# Fitting a nanobody to a PemK/MazF family toxin

A surface that mixes oily and charged side chains poses a double problem: a binder has to cover the nonpolar groups without stranding the polar ones away from water. The site considered here, on a type II toxin-antitoxin system PemK/MazF family toxin from the DPANN group, sets an aromatic, proline-containing loop among glutamates, basic residues and nonpolar helix side chains. All structures and outcomes below come from computation, so they are plausible predictions that no experiment has checked.

Target: MIKGEVWLVEFPFADGHEQIGTRPVIIIADTKVNICIVVPLTSNLQALRFPYTIEINPSRKNGLREISVALIFQVRAIDKKRLIKKLGKIEMNVLKEIDLMLKNLLDI

Starting nanobody: QVQLVESGGGLVRPGGSLRLSCAASGSVSSLNVAGWYRQAPGKQRELVARIYGNGFIFYADSVKGRFTISRDNAKNAVYLQMNSLKPEDTAVYYCNAFFAGEDAATYWGQGTQVTVSS

Residues are numbered sequentially along each chain, without an antibody numbering scheme. Each mutant is built on, and compared with, the best design so far, called the working design.

## CDR2 and the target's aromatic loop

The first mutant, F56D, comes out far behind in the prediction. Binder Phe56, in CDR2, rests against target Pro51 and Tyr52, and with aspartate there the nanobody has no reliable placement. A carboxylate probably pays too much to shed its water beside these rings.

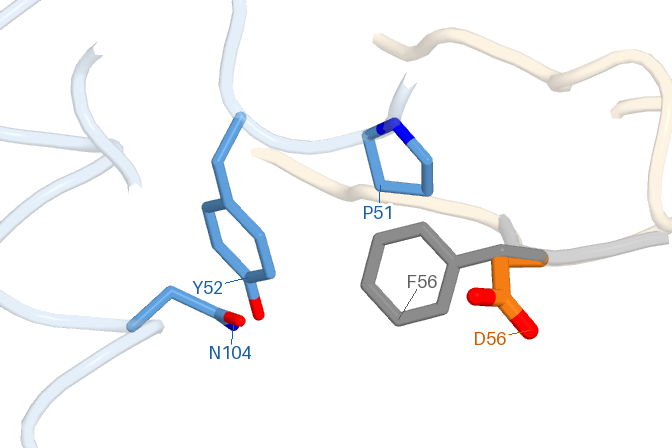
F56D is overlaid on the earlier pose, with the old side chain gray, the new one orange and target Pro51, Tyr52 and Asn104 blue. Throughout, dashed lines are the polar contacts of just the one model drawn; the text counts only contacts that most of the models share.

Pairing Y52F with T106R leaves the mutant behind. Binder Phe52 keeps the tyrosine's contacts with target Phe50 and Pro51 and adds Thr53 and Met101. In CDR3, Arg106 replaces a hydrogen bond to target Glu55 with a salt bridge, and binder Arg50 also pairs with that glutamate. However, binder Val33 and Gln44 lose target Arg49 and Asn93, respectively, so local gains can come with losses elsewhere.

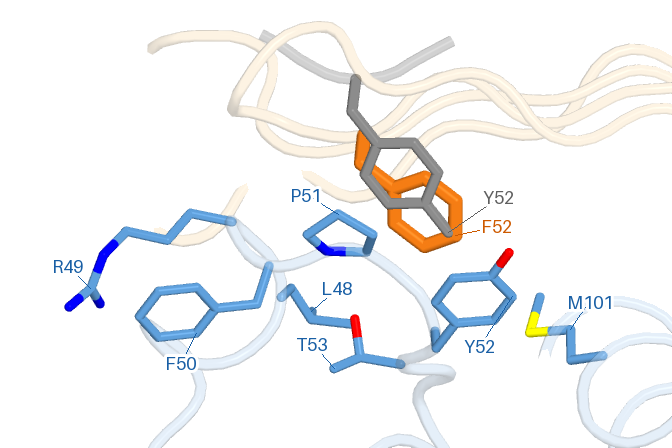
Y52F is shown with target Phe50, Pro51, Thr53 and Met101.

With Y52K and F56L, the prediction falls far behind. Both aromatic side chains that lay on the target loop are replaced, and no dependable pose emerges. Lost ring packing is a plausible cause, though the edits cannot be judged separately.

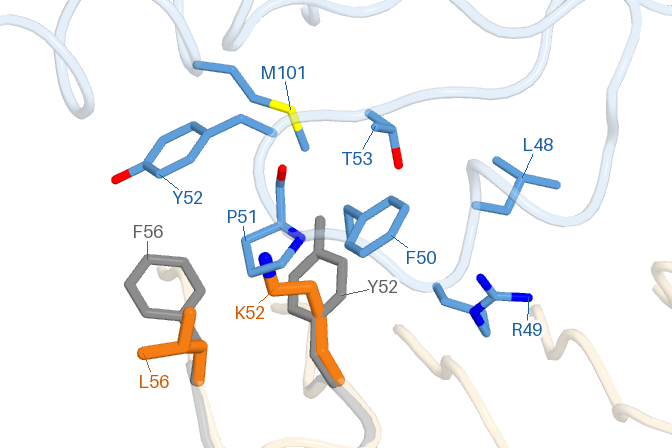
Y52K and F56L are overlaid on the earlier pose near target Phe50, Pro51 and Tyr52.

The mutant carrying Y52R and T106S comes out behind. It docks differently: binder residue 52 leaves target Phe50 and Pro51 to form salt bridges with Glu55 and Glu97, while residue 106 gives up target Glu55 and only grazes Asn104. The acidic residues may draw the arginine into a less favorable arrangement.

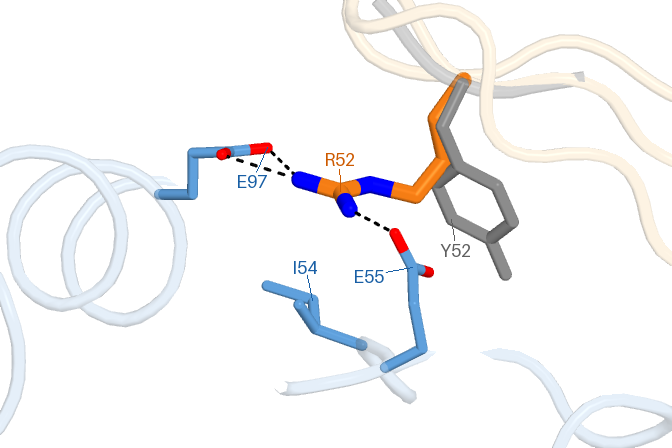
Y52R is shown near target Ile54, Glu55 and Glu97, with the old binder overlaid on the new pose.

Combining V33I with Y52R puts the mutant far behind. Binder Val33, in CDR1, lies against target Arg49, next to the loop residues that binder Tyr52 covers. With both changed, the pose is too uncertain to show what either replacement does.

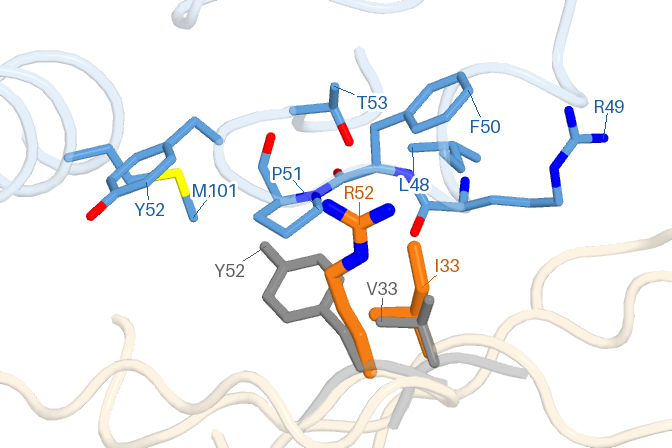
V33I and Y52R are overlaid on the earlier pose beside target Arg49, Phe50 and Pro51.

Y52H with F56Y also lands far behind in the prediction, without a trustworthy pose. Both positions facing target Pro51 remain aromatic but become more polar, which suggests that having rings is not sufficient.

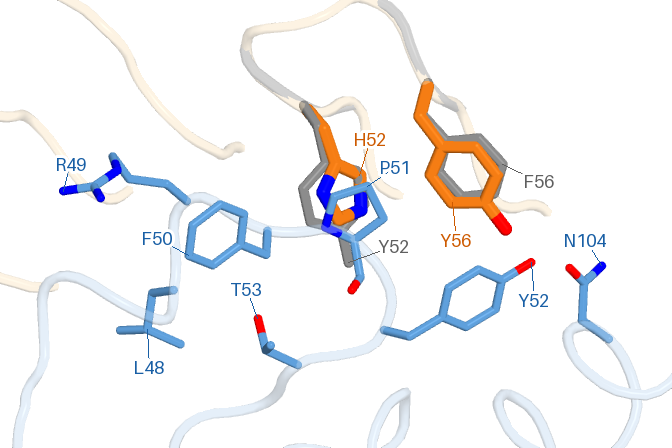
Y52H and F56Y are overlaid on the earlier pose around target Phe50, Pro51 and Tyr52.

F56V comes out about level, and the working design stays as it is. Valine keeps target Pro51 but loses target Tyr52, which binder Phe58 picks up while leaving Leu100. Binder Tyr52 gains a hydrogen bond to the target's Thr53 backbone, and binder Val33 slips off Arg49. Set beside the aspartate result, this suggests that nonpolar character matters more than size at position 56.

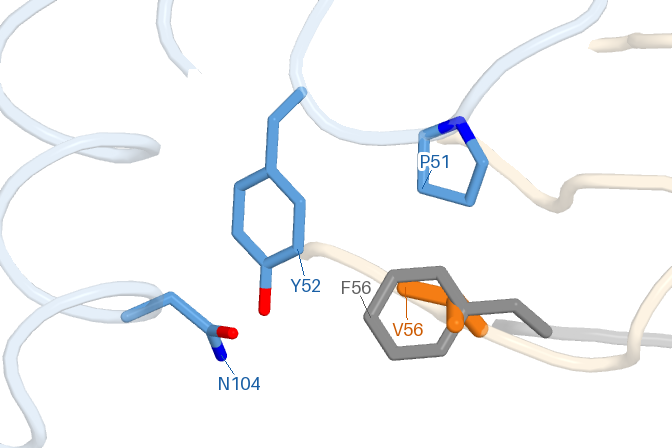
F56V is shown with target Pro51, Tyr52 and Asn104.

## The ends of CDR2 and the target helix

Together, N32D and F58Y fall far behind. Binder Asn32, in CDR1, touches target Arg49, and binder Phe58 lies along Leu100, Met101 and Asn104 of a target helix. The mutant cannot be placed with confidence. A hydroxyl may fit poorly on that largely nonpolar patch, but its effect is not isolated.

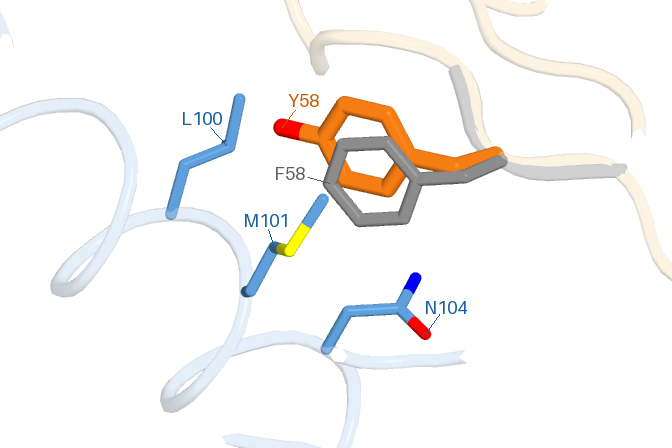
F58Y is overlaid on the earlier pose against target Leu100, Met101 and Asn104.

The prediction puts N32D with R50L far behind. Binder Arg50 forms a salt bridge with target Glu97 and a hydrogen bond to the Thr53 backbone, whereas leucine can do neither and just brushes Met101. Binder Asp32 hardly reaches target Arg49, and framework Tyr37 loses its hold on Glu97. The loss of this polar network may explain the drop.

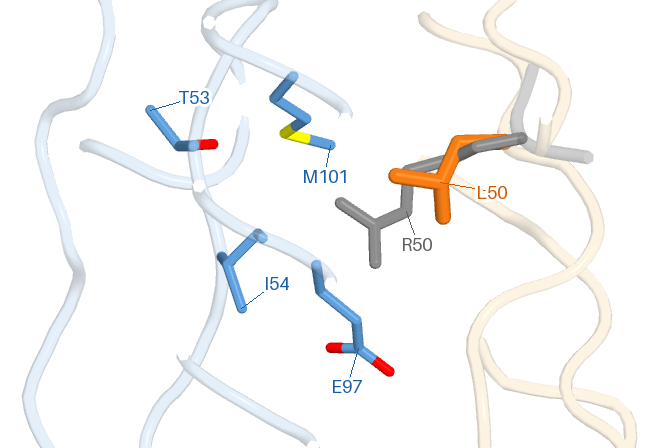
R50L is shown with target Thr53, Glu97 and Met101.

F58M comes out ahead and becomes the working design. Methionine retains the contacts with target Leu100, Met101 and Asn104 and also reaches target Tyr52. Its flexible, nonpolar chain seems to span helix and loop better than a rigid ring. Binder Thr106 stops packing against target Glu55 but keeps its hydrogen bond.

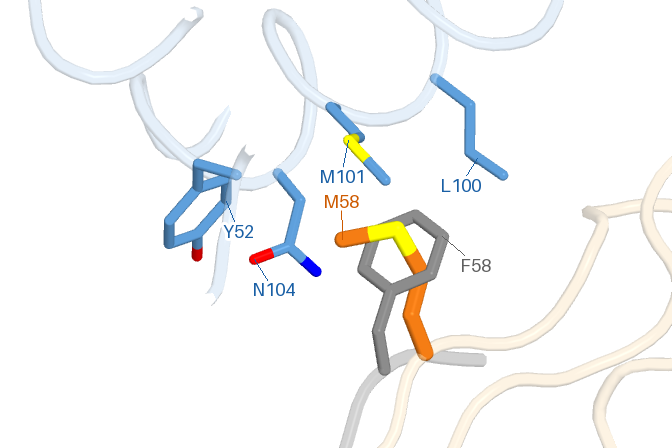
F58M is shown among target Tyr52, Leu100, Met101 and Asn104.

R50L alone finishes roughly even and is not kept. In the Met58 design, binder Arg50 already makes only glancing contact with target Glu97 and Met101, so there is apparently little to lose. Leucine skims Met101, and binder Val33 loses target Arg49. A residue's role evidently needs rechecking after a nearby edit.

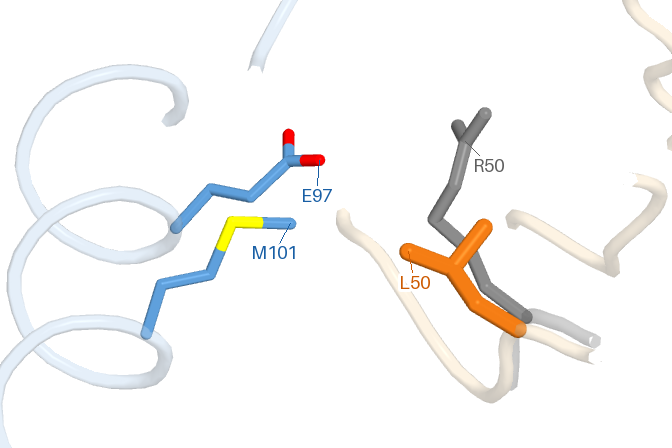
R50L is shown beside target Glu97 and Met101.

## CDR1 and CDR2 along target Leu48 to Thr53

N32D with V33S makes little difference to the prediction, and neither edit is carried forward. Binder Asp32 lies against target Arg49 as asparagine does, with no salt bridge despite the opposite charges. Binder Ser33 gives up valine's contact with Arg49 and only nears Leu48, while framework Tyr37 lets go of target Glu97. The contacts do not explain why these losses cost so little.

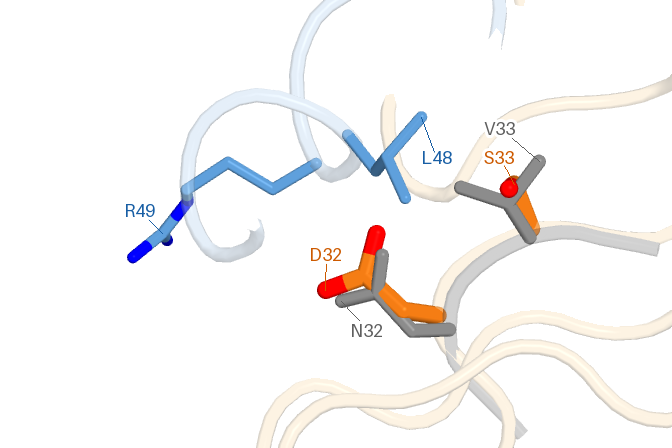
N32D and V33S are shown with target Leu48 and Arg49.

On its own, Y52F comes out behind. The ring still covers target Phe50 and Pro51, and binder Arg50 gains packing against target Met101. The comparison points to a role for the tyrosine hydroxyl, although no lost contact accounts for it.

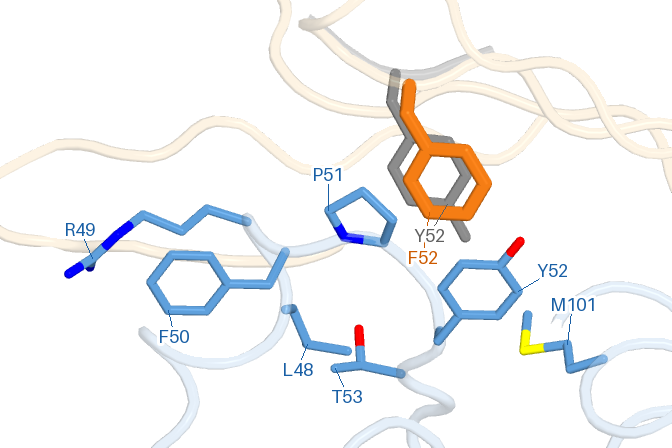
Y52F is shown near target Phe50, Pro51, Thr53 and Met101.

A mutant with Y52L and T106N trails far behind and finds no convincing pose. It removes the ring lying on target Phe50 and Pro51 and alters the side chain that hydrogen-bonds to target Glu55. Either change could contribute.

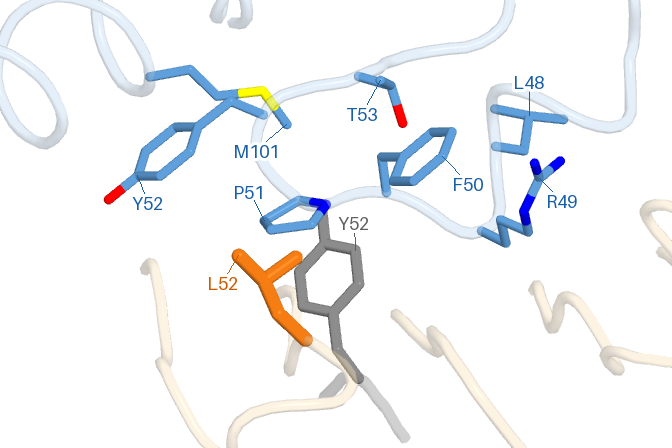
Y52L is overlaid on the earlier pose by target Phe50, Pro51 and Thr53.

V33Q with F56V moves ahead in the prediction, and both edits join Met58 in the working design. Where Val33 leaned on target Arg49, the longer, polar glutamine hydrogen-bonds to target Thr53 and the Leu48 backbone. Binder Val56 keeps target Tyr52, while binder Asn54 takes up Pro51. The binder's own Tyr52 trades target Phe50 for target Tyr52 and bonds to the Thr53 backbone, and framework Gln44 loses its hydrogen bond to Asn93. Because F56V alone is about neutral, glutamine is the likelier source of the gain, but that earlier mutant lacks Met58, so the credit remains uncertain.

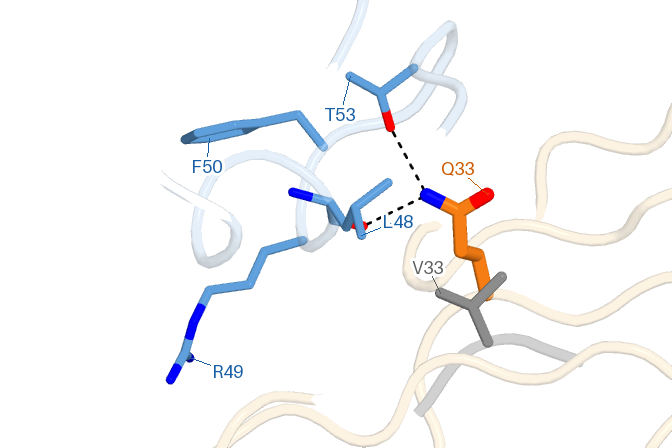
V33Q is shown with target Leu48, Arg49, Phe50 and Thr53.

## CDR3 and the neighboring loop contacts

F98W and A104G together come out ahead, and the working design takes both. Binder Phe98 by now rests on target Leu48 and Arg49, and the larger tryptophan extends that coverage to Gln46. Binder residue 104 stays peripheral, grazing target Leu45 instead of Gln46. The CDR3 backbone gains a hydrogen bond from Thr106 to target Glu55 and loses one from Gly101 to Gln46. Broader packing and glycine's flexibility may both help.

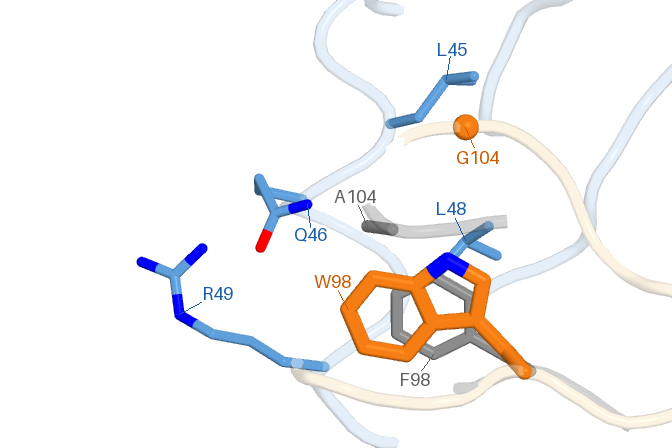
F98W and A104G are shown with target Leu45, Gln46, Leu48 and Arg49.

Y52N with G104L ends up far behind, with no reliable pose. Binder Tyr52 covers target Pro51 and Tyr52 while bonding to the Thr53 backbone, and asparagine is probably too small to do both jobs. Leucine might also crowd or stiffen CDR3 near target Leu45.

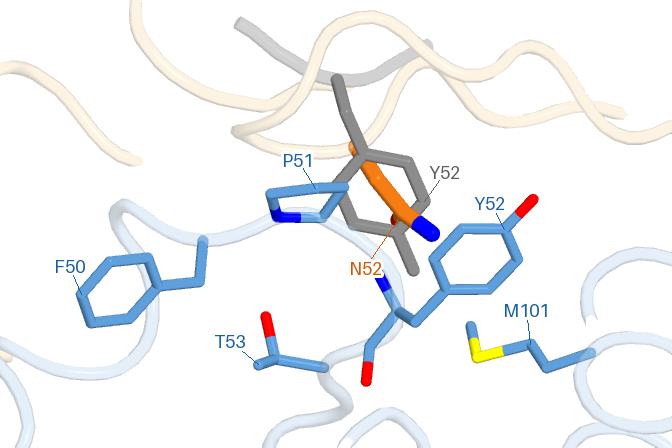
Y52N is overlaid on the earlier pose near target Pro51, Tyr52 and Thr53.

## The whole interface

The best design carries V33Q, F56V, F58M, F98W and A104G. It comes out far ahead of the starting nanobody in the prediction, and its interface is modelled with confidence.

Final nanobody: QVQLVESGGGLVRPGGSLRLSCAASGSVSSLNQAGWYRQAPGKQRELVARIYGNGVIMYADSVKGRFTISRDNAKNAVYLQMNSLKPEDTAVYYCNAWFAGEDGATYWGQGTQVTVSS

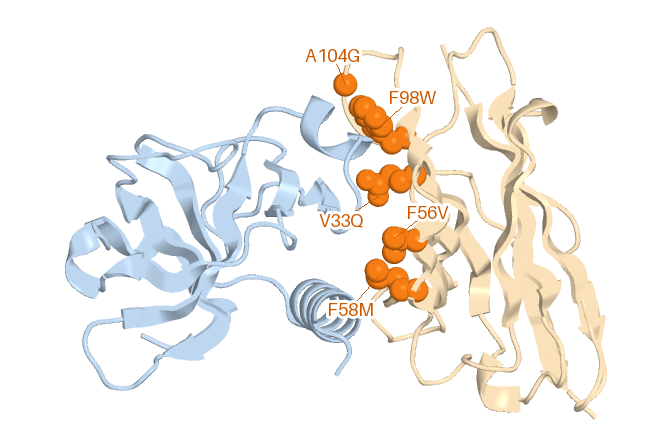
The final complex shows the target in pale blue, the binder in pale orange and the side chains that differ from the start as orange spheres.

The predictions favor a binder that covers the target loop with nonpolar groups while offering hydrogen bonds to the nearby backbone. In CDR2, that means tyrosine at 52, a nonpolar residue as small as valine at 56, and methionine at 58 to span loop and helix. They also favor hydrogen-bonding glutamine at 33, and a broad tryptophan at 98 alongside glycine at 104, although these appear only in paired edits. Around this core, binder Tyr37, Asp61 and Thr106 supply polar partners for target Glu97, Lys103 and Glu55, respectively.

The predictions disfavor aspartate at 56, and every mutant that replaces binder Tyr52 falls behind, even with phenylalanine as the sole edit. Mutants that add salt bridges to the target's glutamates also lose ground, so the modelled site seems to reward close packing and well-placed neutral hydrogen bonds more than extra charge.